The starting design was a nanobody of 121 residues directed at a bacterial phosphoserine phosphatase. It had no well-defined seat on that enzyme, and the models could not say with confidence which of its residues met the target. Every structure and binding outcome described here was predicted by computation, and none was measured in an assay.

Target sequence: MIEQNNRVLALFDFCETLVEFQSAARYLEIIANYRGYNMKQGLGHRVCAKLKRKVGKRIQKVLPKSYRNKFIQKPVNFEVLRGLGLKEAENIAQDFFEKELLLRVNERIMERVRYHQKLGHTIAIVSGGFEIYIRIFAKHFGIQYVVAVSLESSEGVLSGNMAGIHTMEHRKLYKLSQTLDLSMYDLAQSYAYSDCPSDIPLLSLVGNGIVVECGKDIEWAKILGFEIV

Starting nanobody: EVQLVESGGGLVQPGGSLRLSCAASGFPLEFFMMSWVRQAPGKGLEWIGRIYPLDITDYNPSLKSLVTISRDNSKNTLYLQMNSLRAEDTATYYCATGGGGPVDIGTLTYWGQGTTVTVSS

Residues are numbered sequentially along each chain, without an antibody numbering scheme. Each mutant carried a single edit in one of the binding loops (CDR1, CDR2 or CDR3) and was compared with the working design, meaning the best design up to that point.

Following the edit of Pro53 to Leu in CDR2, predicted binding to the target was reduced. Leucine is larger than proline and leaves the backbone freer to rotate, so the edit changed both the bulk at this position and the restraint on the loop. Neither the starting design nor the mutant could be placed reliably on the target, and no contact could therefore account for the difference. Proline was kept.

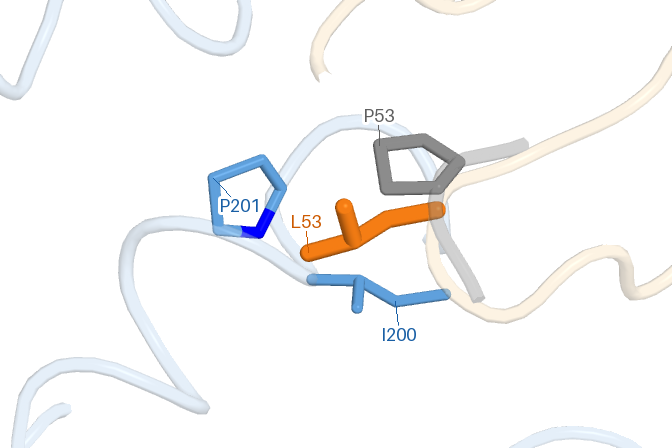
Pro53 to Leu near target Ile200 and Pro201, with the old binder laid onto the new pose, the old side chain in gray, the new one in orange and target residues in blue. These views use one predicted model apiece and draw its polar contacts as dashes; some don't hold up in repeat predictions, and the text doesn't count them.

What Pro102 to Gly in CDR3 produced was tighter predicted binding. The nanobody now had a definite placement, in which Gly102 only grazed target Gly207. So slight a contact seemed too little to explain the gain. More plausibly, the proline ring had held the loop in an unsuitable shape, whereas glycine, which can adopt backbone angles closed to other residues, let it settle against the target. This mutant became the working design.

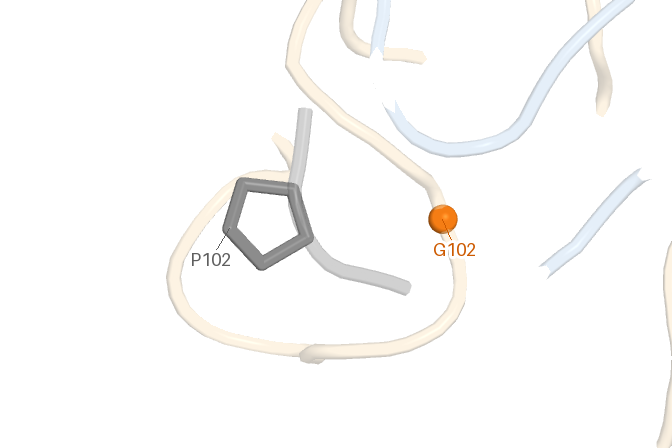
Pro102 to Gly, with the old binder laid onto the new pose and no target residue near enough to be drawn.

Against the target, the Pro53 to Tyr mutant was predicted to perform far worse than the working design. In that design, the CDR2 proline nestled against target Leu173, Ser204 and Leu205, a largely nonpolar patch formed by helical residues. With tyrosine, the nanobody no longer had a dependable position. A site that suited a compact ring may have lacked room for a long aromatic side chain, and the loop had also lost the restraint of proline. The edit was dropped.

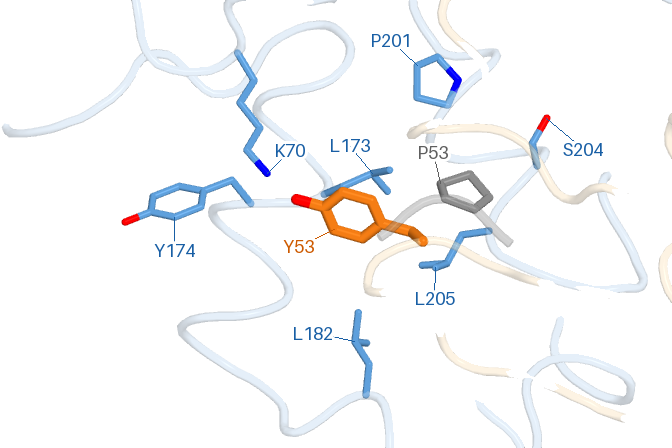
Pro53 to Tyr, shown with target residues including Leu173, Pro201, Ser204 and Leu205.

Gly101 to Thr, in CDR3, left the nanobody about as good a binder in the predictions. Gly101 had formed a main-chain hydrogen bond with the backbone of target Gly207, while threonine merely brushed target Gly207 and Gly225. The branched side chain was evidently tolerated beside these loop residues, and that particular hydrogen bond appeared dispensable. With nothing gained, the working design retained glycine.

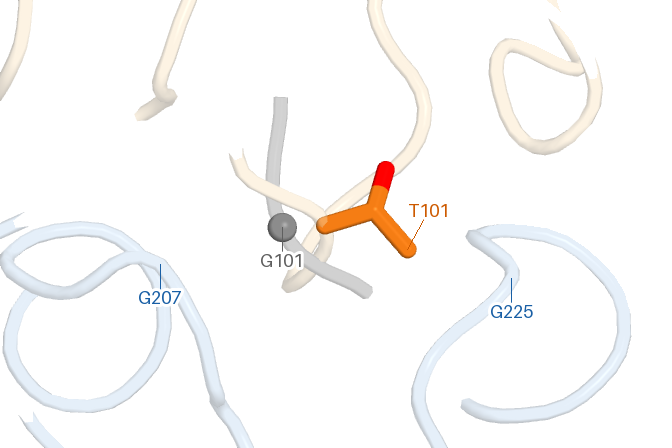
Gly101 to Thr, shown with target Gly207 and Gly225.

As for Thr109 to Phe, also in CDR3, the nanobody was computed to bind about as well as before. Threonine had rested against target Leu224 and made a hydrogen bond to its backbone. Phenylalanine, which has no hydroxyl, gave up that bond and lay across target Leu224 and Gly225. The neighbouring binder residue, Tyr110, meanwhile exchanged its packing against target Ile223 for a hydrogen bond to that residue's backbone. The gains and losses seem to have cancelled, and the edit was not carried forward.

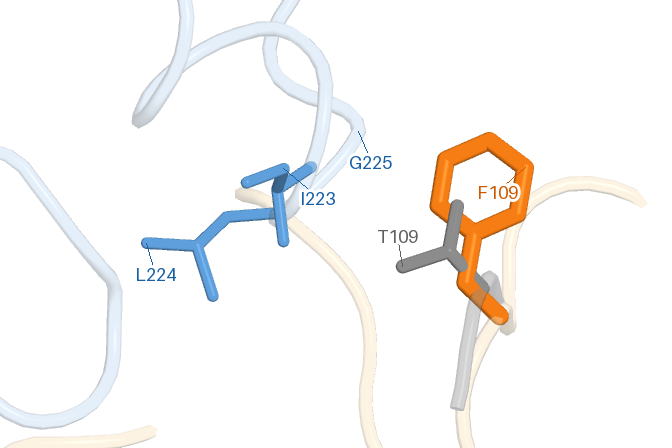
Thr109 to Phe, shown with target Ile223, Leu224 and Gly225.

In models of the complex, the Tyr110 to Asp mutant bound about as favorably as the working design. The CDR3 tyrosine had leaned on target Ile223, whereas the short, negatively charged aspartate found no lasting partner on the target. Losing contact between an aromatic ring and an aliphatic side chain often carries a cost, so the result suggested that this one contributed little in the loop as it then stood. Tyrosine stayed.

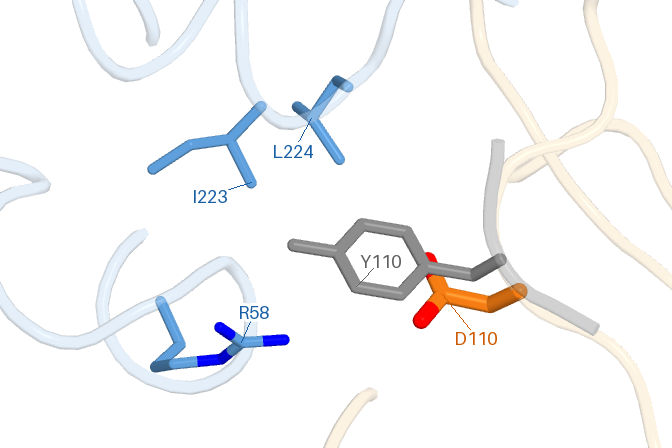
Tyr110 to Asp, shown with target Arg58, Ile223 and Leu224.

Following Glu30 to Thr in CDR1, predicted binding was essentially unaltered. Glutamate had made only glancing contact with target Tyr67 and Tyr174, and the shorter threonine made none that persisted. Removing a charge and shortening the side chain to so little effect was consistent with a position at the rim of the interface. The working design was left unchanged.

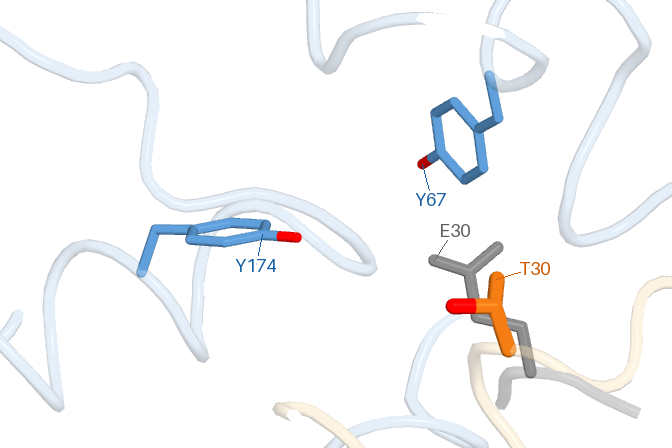
Glu30 to Thr, shown with target Tyr67 and Tyr174.

What Pro53 to Leu produced, when made in the design carrying Gly102, was far weaker predicted binding. The fit of proline against target Leu173, Ser204 and Leu205 gave way to a complex with no trustworthy arrangement. Leucine would ordinarily be a reasonable partner for other leucines, so nonpolar character alone appeared insufficient here. The shape of the proline ring, or its hold on the CDR2 backbone, was the likelier requirement. The mutant was set aside.

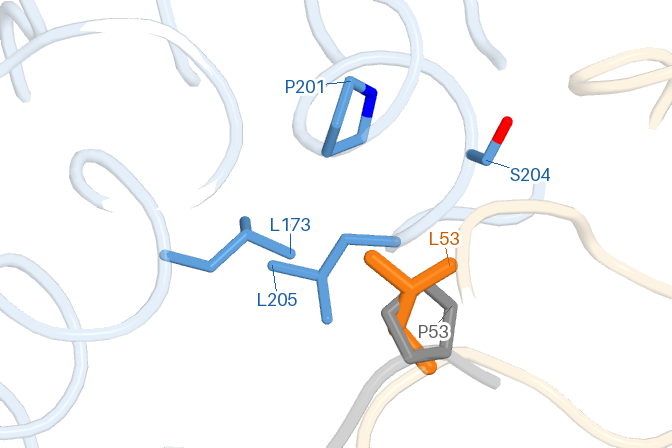
Pro53 to Leu in the Gly102 design, shown with target Leu173, Pro201, Ser204 and Leu205.

Against the target, the Pro53 to Asn mutant performed far worse than the working design in the calculations. Asparagine is fairly small and common in turns, but it offered a polar amide where proline had presented hydrocarbon to target Leu173, Ser204 and Leu205. Burying an amide is costly unless its hydrogen bonds are satisfied, and this may have added to the loss of the ring. The mutant's position was too uncertain to check that idea, and proline remained.

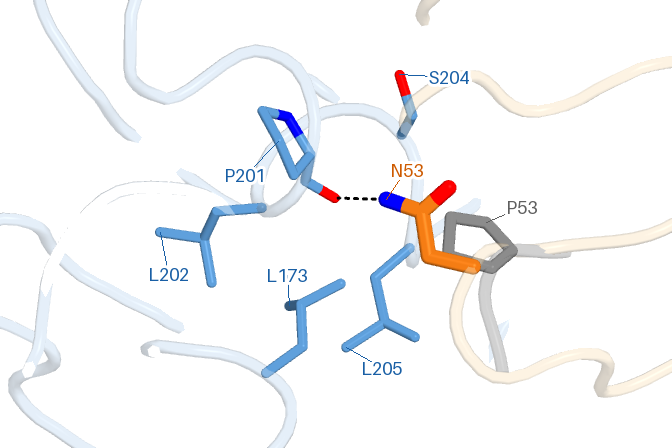
Pro53 to Asn, shown with target Leu173, Pro201, Leu202, Ser204 and Leu205.

Ile56 to Val, in CDR2, left the nanobody a weaker binder by prediction. Isoleucine had made nonpolar contact with target Leu182 and Leu187, and with valine the models no longer settled on a convincing complex. Valine keeps the branching and hydrophobic character of isoleucine but is one carbon smaller. The extra reach was thus probably needed to meet the target leucines, and isoleucine was retained.

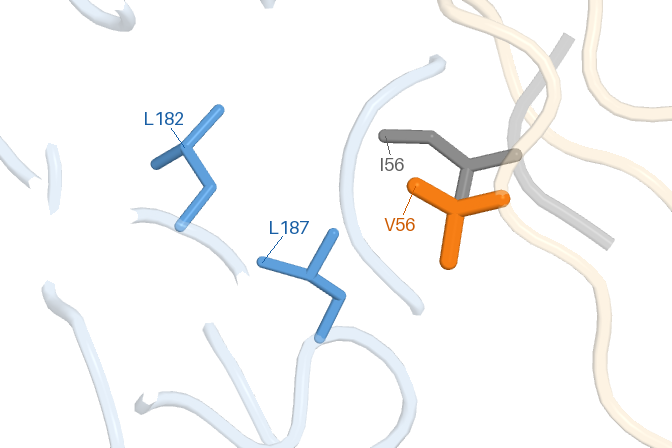
Ile56 to Val, shown with target Leu182 and Leu187.

As for Thr109 to Lys, the nanobody ended up with better predicted binding. In place of threonine's packing and hydrogen bond at target Leu224, lysine formed hydrogen bonds to the backbone of target Lys222 and Ile223. Binder Tyr110 also gained a hydrogen bond to the Ile223 backbone, this time without surrendering its packing.

These target residues lay at the end of a helix, where exposed carbonyl oxygens commonly welcome a positively charged donor, and lysine plausibly had the length to reach them. The phenylalanine mutant had acquired the Tyr110 bond without any improvement, which pointed to lysine's own bonds, the preserved tyrosine packing, or both. Lys109 joined Gly102 in the working design.

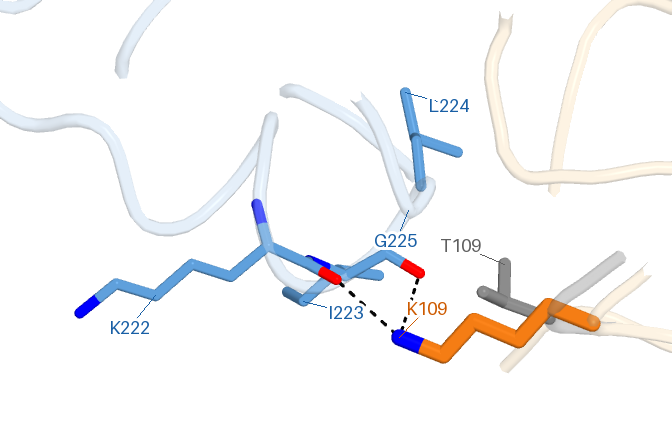
Thr109 to Lys, shown with target Lys222, Ile223, Leu224 and Gly225.

In models of the complex, the Tyr52 to Arg mutant bound less favorably than the working design. This CDR2 tyrosine had served a double purpose, pressing against target Leu187, Leu205 and Val206 while hydrogen bonding to the backbone of target Ala188. Arginine offered only a hydrogen bond to the Val206 backbone. Elsewhere, binder Ile56 lost contact with target Leu182, and binder Lys109 lost its bond to target Ile223. A flexible, charged side chain was presumably a poor match for this nonpolar surface, and the more distant losses suggested that the nanobody had shifted. Tyrosine was kept.

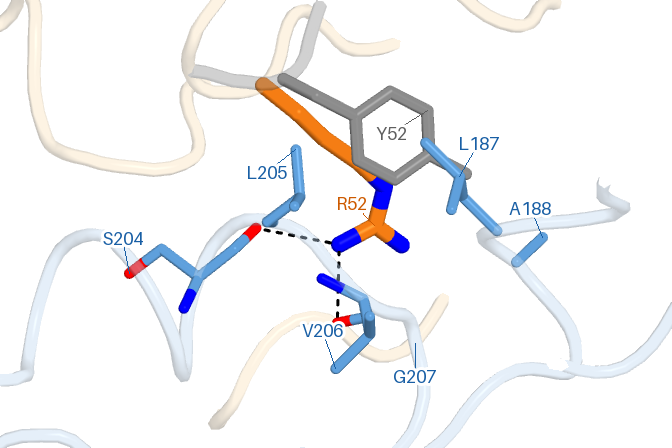
Tyr52 to Arg, shown with target residues including Leu187, Ala188, Leu205 and Val206.

Tyr110 to Ala left the nanobody a weaker predicted binder. Tyrosine had both lain against target Ile223 and bonded to its backbone, while alanine kept no consistent contact. Binder Lys109 also lost its hydrogen bonds to target Lys222 and Ile223 and came to rest against target Gly225.

Aspartate had been tolerated at position 110, but that was beside Thr109, when the tyrosine supplied packing alone. Beside Lys109, the tyrosine seemed to support a shared set of hydrogen bonds, so that its removal cost more. Because both the replacement and its neighbour differed between the two mutants, this remained an inference. The edit was not adopted.

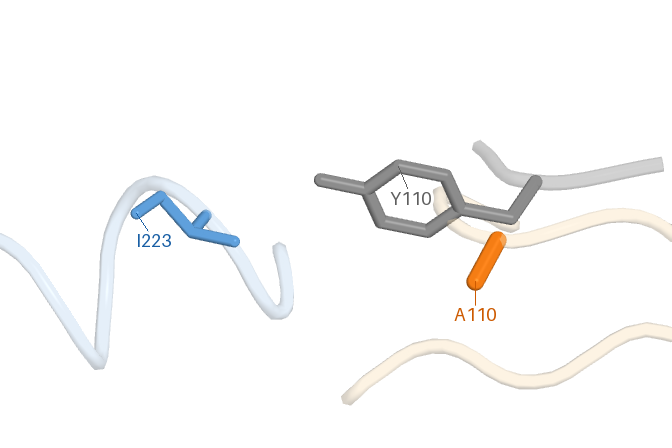
Tyr110 to Ala, shown with target Ile223.

Following Pro53 to Ala, predicted binding was sharply reduced. Without the proline against target Leu173, Ser204 and Leu205, the nanobody again could not be positioned with confidence. Alanine is small and nonpolar, so neither crowding nor a buried polar group could explain every loss at this site. What tyrosine, leucine, asparagine and alanine all lacked was a ring closed onto the backbone, which probably both shaped CDR2 and supplied a close-fitting surface. Proline stayed in the working design.

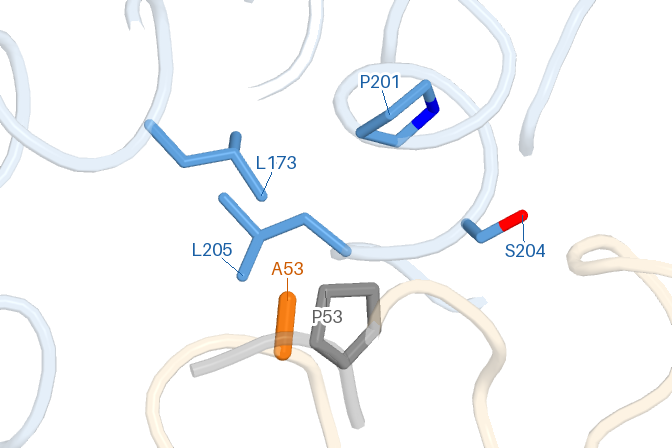
Pro53 to Ala, shown with target Leu173, Pro201, Ser204 and Leu205.

What Leu54 to Tyr produced, at the adjacent CDR2 position, was much weaker computed binding. Leucine had sat against target Leu173 in a simple pairing of aliphatic side chains, whereas the tyrosine mutant had no reliable binding arrangement. A longer, rigid ring with a polar tip may have been hard to accommodate against the target helix, although no specific clash could be established. Leucine was retained.

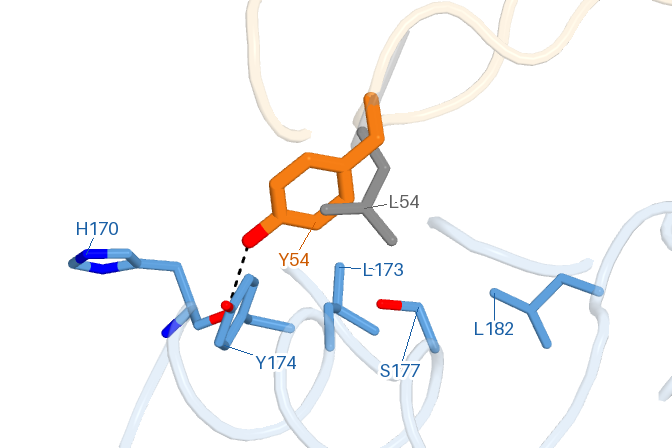
Leu54 to Tyr, shown with target His170, Leu173, Tyr174, Ser177 and Leu182.

Against the target, the Phe32 to Leu mutant was predicted to perform better than the working design. The CDR1 phenylalanine had touched target Ile200 and Leu224, and leucine kept only the contact with Leu224. Binder Phe31 also lost its packing against target His170. Since contacts were only lost, they did not explain the improvement, though a smaller, more adaptable nonpolar side chain may have let the surfaces meet with less strain. Leu32 was carried forward with Gly102 and Lys109.

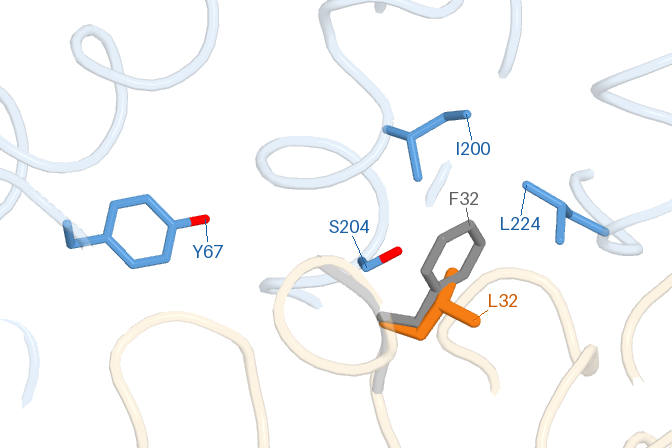
Phe32 to Leu, shown with target Tyr67, Ile200, Ser204 and Leu224.

Gly102 to Pro, which restored the starting residue in CDR3, left the nanobody a weaker binder in the models. In the working design, Gly102 by now shared a backbone hydrogen bond with target Gly207. Proline only skimmed target Ala188 and Gly207, and binder Leu32 lost its contact with target Leu224. Proline has no amide hydrogen to donate and restricts the path of the chain, and either property could have disrupted the backbone pairing. The result agreed with the earlier comparison at this position, and glycine was kept.

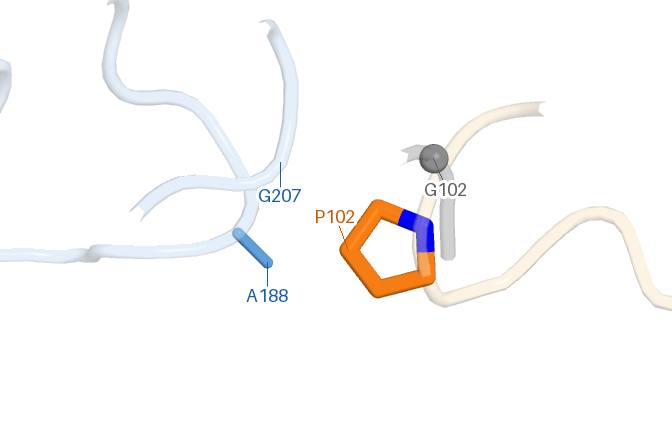
Gly102 to Pro, shown with target Ala188 and Gly207.

The best design of the series combined Phe32 to Leu, Pro102 to Gly and Thr109 to Lys. Its predicted binding ranked far above that of the starting design, and its interface was modelled with moderate confidence.

Final nanobody: EVQLVESGGGLVQPGGSLRLSCAASGFPLEFLMMSWVRQAPGKGLEWIGRIYPLDITDYNPSLKSLVTISRDNSKNTLYLQMNSLRAEDTATYYCATGGGGGVDIGTLKYWGQGTTVTVSS

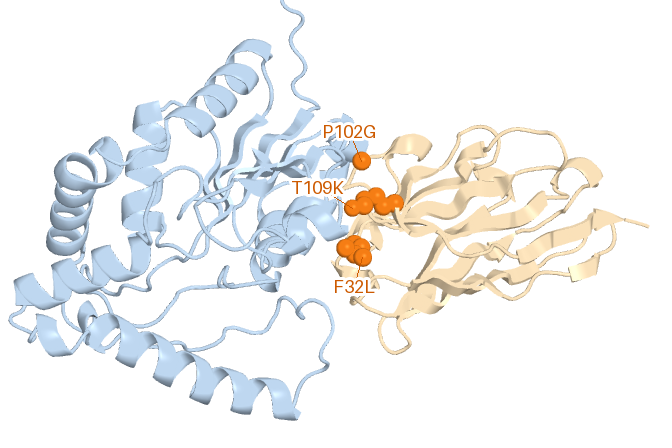
The whole final complex, with the target in pale blue, the binder in pale orange and the side chains that differ from the start as orange spheres.

On this target, the predictions favored closely fitted nonpolar side chains on the helical surface, together with hydrogen bonds to exposed backbone. CDR2 carried much of the packing and tolerated none of the edits tried. It was best served by aromatic Tyr52 against target Leu187, Leu205 and Val206, the ring of Pro53 against target Pro201, Ser204 and Leu205, aliphatic Leu54 against target Leu173, and the full length of Ile56 against target Leu182 and Leu187. In CDR1, leucine was preferred to phenylalanine at position 32, beside target Leu224. Binder Phe27 covered target Ile200, and binder Phe31 met target Tyr67 and Pro201 while bonding through its backbone to Ser204, although neither position was varied.

In CDR3, the predictions favored access to the target's main chain. Binder Gly100 and Gly102 paired with the backbone of target Leu224 and Gly207, respectively, while the long donor Lys109 and aromatic Tyr110 engaged the helix end at target Lys222 and Ile223. Binder positions 30 and 101 accepted threonine with little effect. The changes to avoid, by these predictions, were replacing Pro53, placing tyrosine at 54 or arginine at 52, shortening Ile56, trimming Tyr110 to alanine beside Lys109, and stiffening CDR3 with proline at 102.